# Design review: a three-helix minibinder against DNA-deoxyinosine glycosylase

The target is a bacterial DNA-deoxyinosine glycosylase, possibly one domain of the full protein. Enzymes of this kind remove deaminated adenine bases from DNA.

Target sequence: MERIACFDPVIGENSRVLILGTMPSVRSLQENFYYAHPGNAFWKILGEAYGCEVFTVEQKRAVILENGLALWDVMRSCERSGSLDSAIRNPIPNDFAALFERYPDIRRVLFNGAKAEECFLRLAGETLGGREAVRLPSTSPANTLPFEEKCRIWLDALQQRDFTAKYRAEEGS

The site is built mostly from loops, with a few helix residues and one strand residue. It mixes three kinds of surface. Small apolar patches lie at P38, P141 and A142, with L84 and I88 elsewhere in the site. Positive charges sit at R27, R80 and K115, and some backbone is open to hydrogen bonding, notably at V26, R27, A114 and K115.

The binder is an 82-residue minibinder whose helices 1 and 2 supply most of the contacts, with helix 3 adding a few around the target's L84.

Starting binder sequence: SLEIIRQLYIAQRNFSVNILYPSLVGKSEEEAKKIMEEDFDDIYMDFAMENGDNSEELEQAYLKNRDYFIEELVKYLKEKKQ

Nothing here was measured in a laboratory: structures and binding effects alike are computational predictions. Each mutant was compared with the reference, the best design so far, and replaced it only if predicted to be better.

## The middle of helix 2 and its neighbors

The first mutant carried D42N. In the starting design, binder D42 used its side chain to hydrogen-bond to the backbone of the target's V26 and R27, and it also lay against V26 and H37. The substitution was predicted to be strongly harmful, so the reference was unchanged. N42 kept only its contact with V26. Asparagine is nearly the same size as aspartate but has no charge, so the negative charge probably matters here.

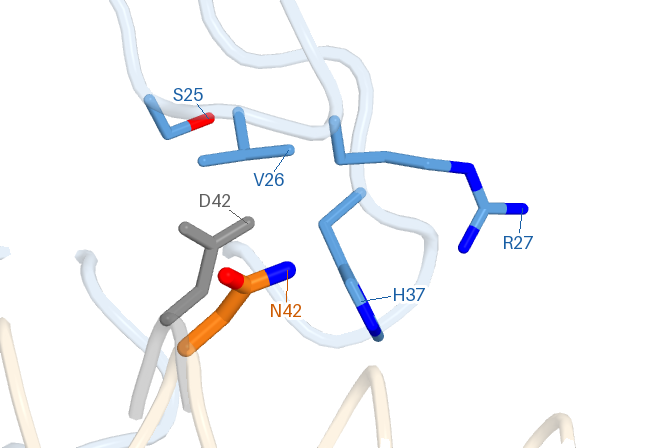
Close-up of D42N with the target's S25, V26, R27 and H37; the old side chain is gray, the new one orange and the target's residues blue. In every panel, a dashed line is a polar contact in that particular model; the text follows the consensus of the predictions, so the two can differ.

The next mutant, L63R, changed a helix 3 residue that rested against the target's L84. It performed about as well as the reference in silico, which made the substitution look harmless but gave no cause to adopt it. R63 made only slight contact with L84. The leucine's apolar contact was apparently not essential by itself.

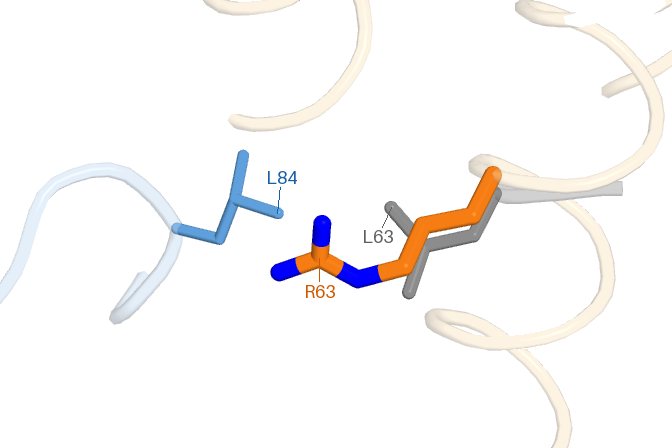
Close-up of L63R beside the target's L84.

Q7T+M45K altered two helices at once. On helix 1, Q7 hydrogen-bonded to the target's T144; on helix 2, M45 lay across the target's R80, L84, D85 and S86. The pair was predicted to weaken binding, and the reference stayed in place. T7 still touched T144 but without the hydrogen bond. K45 gained a side-chain hydrogen bond to the backbone of S83 and kept L84, yet lost its other three neighbors. Binder F15 and D42 also gave up some contacts. Swapping an apolar side chain for a charged one may have cost useful packing, though the two substitutions cannot be separated.

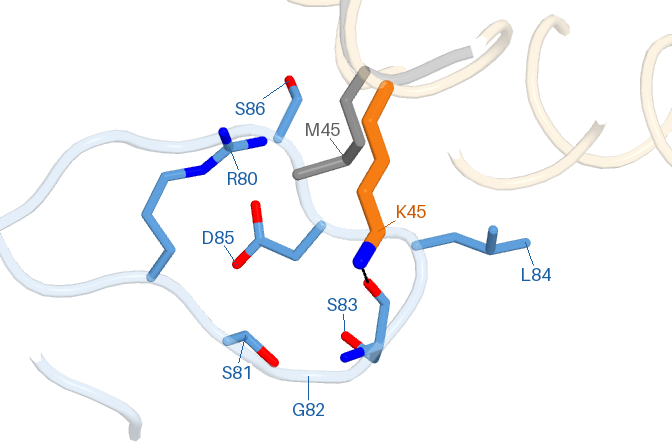
Close-up of M45K, from the double mutant, with the target's R80, S81, G82, S83, L84, D85 and S86.

I43S concerned a helix 2 residue buried against the target's H37, P141 and A142. This mutant fell far below the reference in silico and was not kept. The model no longer placed the binder on the target with confidence, so no new contacts can be read. Serine is small and polar, and probably could not replace isoleucine's apolar bulk.

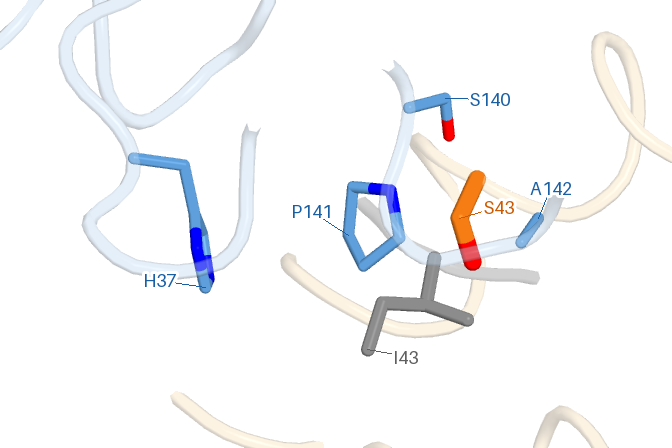
Close-up of I43S with the target's H37, S140, P141 and A142.

## The end of helix 2 and the aromatic side chains

M49F+E50L changed two adjacent residues. M49 touched the target's I88 and K115. E50 lay against G113 and A114, and its side chain hydrogen-bonded to the backbone of A114 and K115. Together the substitutions were predicted to be roughly neutral, and the reference was retained. F49 kept both of its neighbors and added T22, while L50 kept only an apolar contact with K115. Binder M45 and D46 lost contacts nearby. The larger aromatic ring may have offset the lost hydrogen bonds, but the pair does not show this directly.

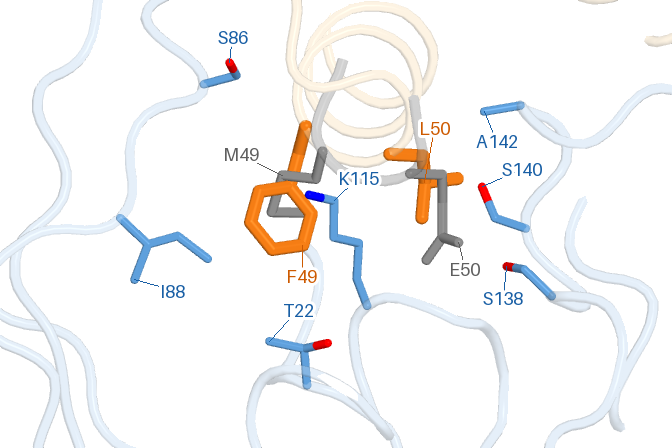
Close-up of M49F+E50L with the target's T22, S86, I88, K115, S138, S140 and A142.

E50P+E59D returned to position 50, with the same starting contacts, and added a helix 3 residue, E59, that sat against the target's L84. The mutant was predicted to be much worse, and the reference did not move. Again the binder could not be placed reliably, so neither new side chain has contacts to report. Proline disrupts helices and cannot make glutamate's side-chain hydrogen bonds, which makes it a likely contributor. The share due to E59D is unknown.

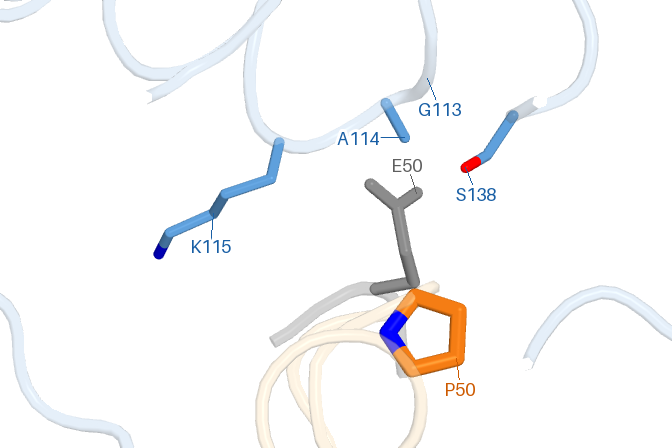
Close-up of E50P, laid onto the earlier design's pose, with the target's G113, A114, K115 and S138.

F15H+F47E replaced two phenylalanines. F15, on helix 1, covered the target's H37, P38 and G39; F47, on helix 2, met A142. The predicted harm was large, and both phenylalanines stayed in the reference. This mutant also lacked a trustworthy placement on the target. Both substitutions put a more polar side chain where a large aromatic one had met a partly apolar surface, a plausible cause, although neither was tested alone.

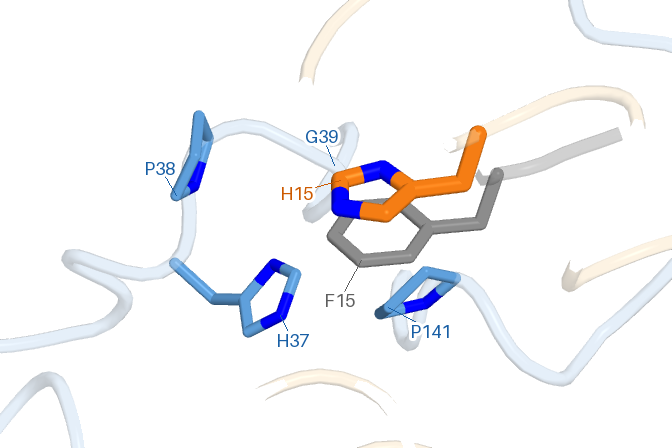
Close-up of F15H, from the double mutant, with the target's H37, P38, G39 and P141.

## Helix 3 beside L84

L63T revisited the leucine that leaned on the target's L84. It underperformed the reference by a wide margin in silico and was dropped. T63 had only marginal contact with L84. Elsewhere, binder D42 gained a salt bridge with the target's R80 and a contact with S25 but lost H37, while F15 lost G39 and D41 lost L84. R63 had given up just as much of L84 without a predicted penalty, so that loss alone cannot explain the result. The contacts leave the difference between threonine and arginine open.

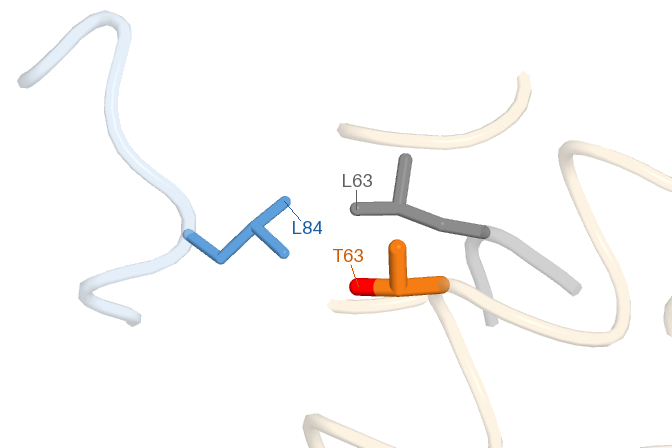
Close-up of L63T beside the target's L84.

E59N tested the other helix 3 position singly, again starting from a glutamate in contact with the target's L84. It was predicted to be harmful, and E59 was kept. The N59 side chain formed a hydrogen bond to the backbone of L84, and binder D41 picked up S83. Against that, F15 lost G39, I19 lost P38 and D39 lost its packing against H37. The new hydrogen bond may not have made up for those losses.

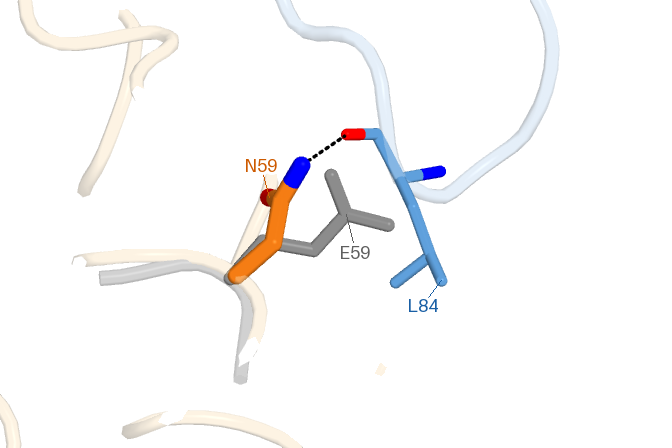
Close-up of E59N beside the target's L84.

## The loop between helices 2 and 3

G52N placed a side chain in the loop where glycine had no lasting contact with the target. It outperformed the reference in silico and became the new reference, so N52 is present in every mutant that follows. N52 hydrogen-bonded to the target's K115. A polar side chain near this lysine probably supplied a partner that glycine could not.

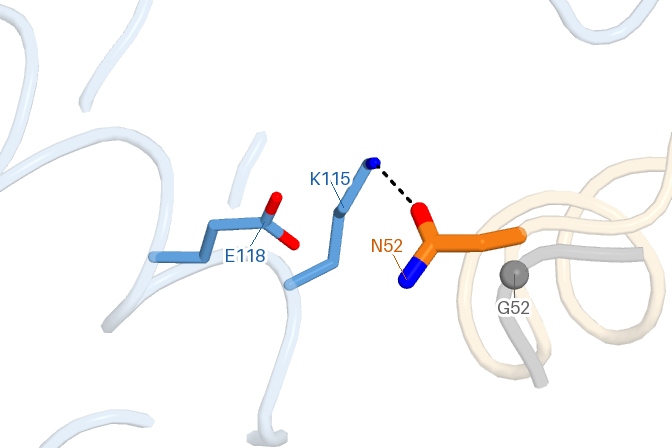
Close-up of G52N with the target's K115 and E118.

N54L changed another loop residue. In the updated reference, N54 only grazed the target's S86 and A87. The substitution was predicted to weaken binding severely, so N54 remained. L54 had no lasting contact with the target. On helix 1, F15 moved from P38 and G39 to P141, and I19 reached G39; D39 on helix 2 exchanged its backbone hydrogen bond with H37 for a side-chain one. An apolar leucine without an apolar partner is a poor trade for asparagine, but the slight original contact does not account for so large a drop.

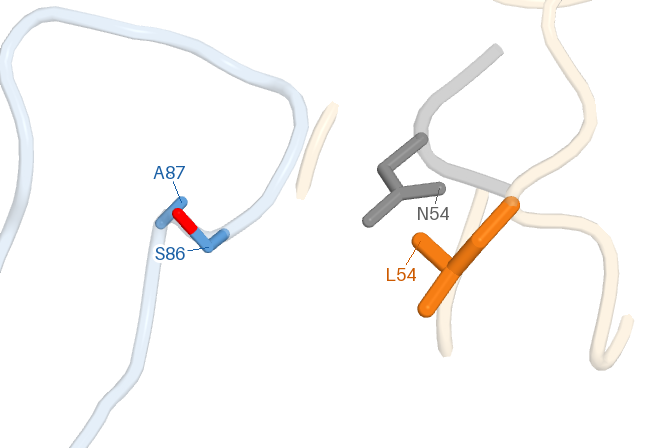
Close-up of N54L with the target's S86 and A87.

## Around K115 and P38

E50I changed position 50 alone. In the reference, E50 touched the target's G113 and hydrogen-bonded through its side chain to the backbone of A114 and K115. The mutant was predicted to be worse, and the glutamate stayed. I50 made only glancing contact with S138 and A142, and binder M45 lost S86. Isoleucine cannot make side-chain hydrogen bonds, a likely reason for the decline. Leucine could not either, but it had been tested alongside F49, which may have compensated.

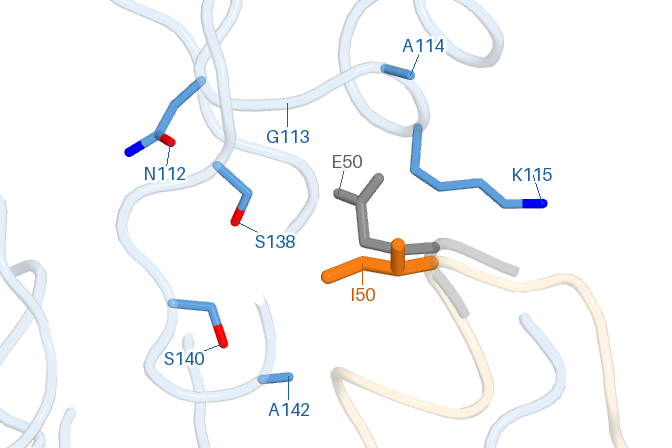
Close-up of E50I with the target's N112, G113, A114, K115, S138, S140 and A142.

I19L+D41E paired two conservative substitutions. I19, on helix 1, rested against the target's P38, and D41, on helix 2, against L84. The mutant was predicted to be far weaker than the reference and was set aside. L19 kept P38, but E41 had only light contact with S83 and L84. Binder M45 lost L84 and D85, while F15 gained P141. Glutamate keeps the negative charge but is longer than aspartate, so size may matter at position 41; the pairing leaves this uncertain.

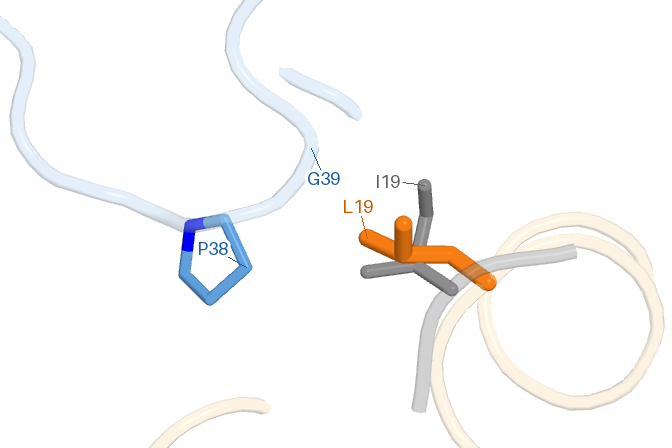
Close-up of I19L, from the double mutant, with the target's P38 and G39.

E50R put a positive charge at the position where glutamate touched G113 and hydrogen-bonded to the backbone of A114 and K115. It was predicted to be severely harmful, and E50 was retained. The binder settled in a different pose, with R50 only brushing the target's T144. Repulsion between arginine and the nearby K115 is a plausible reason the original arrangement was not kept.

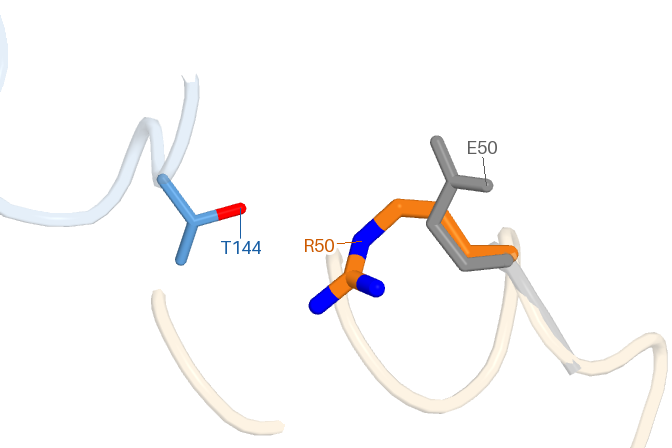
Close-up of E50R with the target's T144, the old binder laid onto the new pose.

L2I+I19V joined a helix 1 residue with no lasting target contact, L2, to I19, which lay against the target's P38. This mutant was predicted to strengthen binding, and both substitutions were carried into the new reference. I2 still had no lasting contact with the target, and V19 still met P38. The contacts therefore do not explain the gain, nor do they show which substitution produced it.

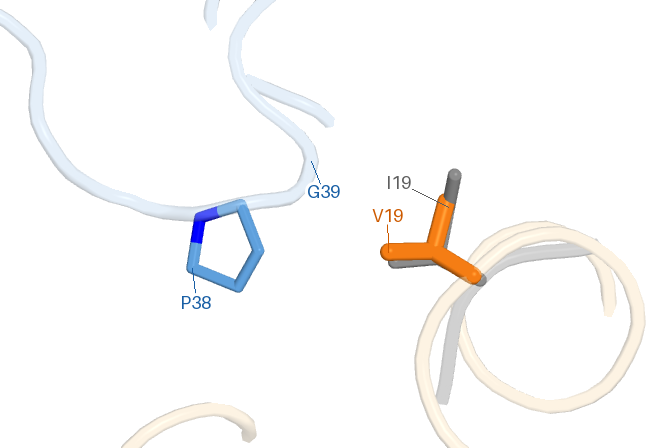
Close-up of I19V, from the double mutant, with the target's P38 and G39.

## Helix 3 away from the target

A61T changed a helix 3 alanine without lasting target contact. It underperformed the reference in silico, and A61 was kept. T61 had no lasting contact with the target either, so the interface offers no explanation. Threonine's extra bulk and polarity may have acted within the binder itself.

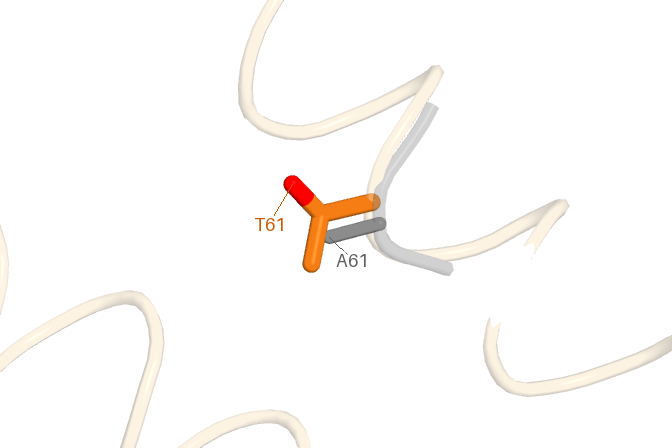
Close-up of A61T, where no target residue is close enough to be drawn.

## The resulting design

The best design overall was the starting binder with L2I, I19V and G52N. It was predicted to be far better than the start, with a confidently modelled interface.

Final binder sequence: SIEIIRQLYIAQRNFSVNVLYPSLVGKSEEEAKKIMEEDFDDIYMDFAMENNDNSEELEQAYLKNRDYFIEELVKYLKEKKQ

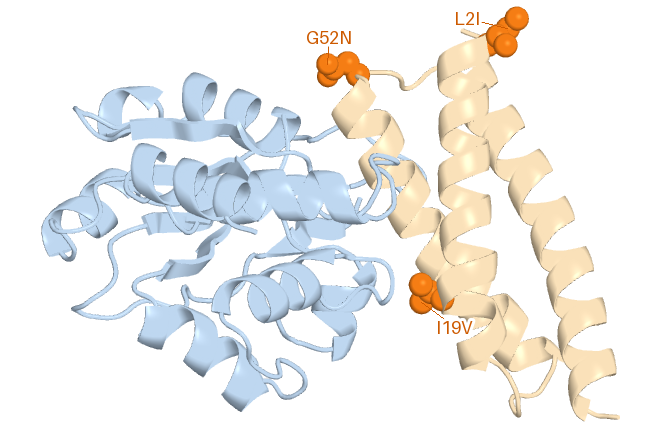
The whole final complex, with the target in pale blue, the binder in pale orange and the side chains that differ from the start as orange spheres.

## What this target wants from a binder

The predictions favor a binder that presents helix 2 as its main contact surface, supported by helix 1. At position 42 they favor aspartate, facing the target's V26 and R27; losing its charge alone was costly. Position 43 calls for an apolar side chain such as isoleucine against H37, P141 and A142, and a small polar one is best avoided. Phenylalanines at 15 and 47 also look important, though they were only replaced together.

Near K115, glutamate at 50 is the safest choice. Isoleucine and, more severely, arginine were predicted to be harmful there. Proline is a poor prospect in this helix, while leucine was tolerated only alongside F49. Asparagine at 52 adds a predicted hydrogen bond to K115, and asparagine at 54 should not give way to leucine.

Around L84, the predictions favor keeping glutamate at 59 over asparagine. Position 63 accepts leucine or arginine but not threonine, for reasons the contacts do not reveal. Methionine at 45 and aspartate at 41 are sensible to keep, although their replacements were tested only in pairs.

On helix 1, valine at 19 suits the surface near P38, with the caveat that it arrived together with I2. Finally, positions away from the target still deserve care: A61 touched nothing on it, yet changing it was predicted to weaken binding.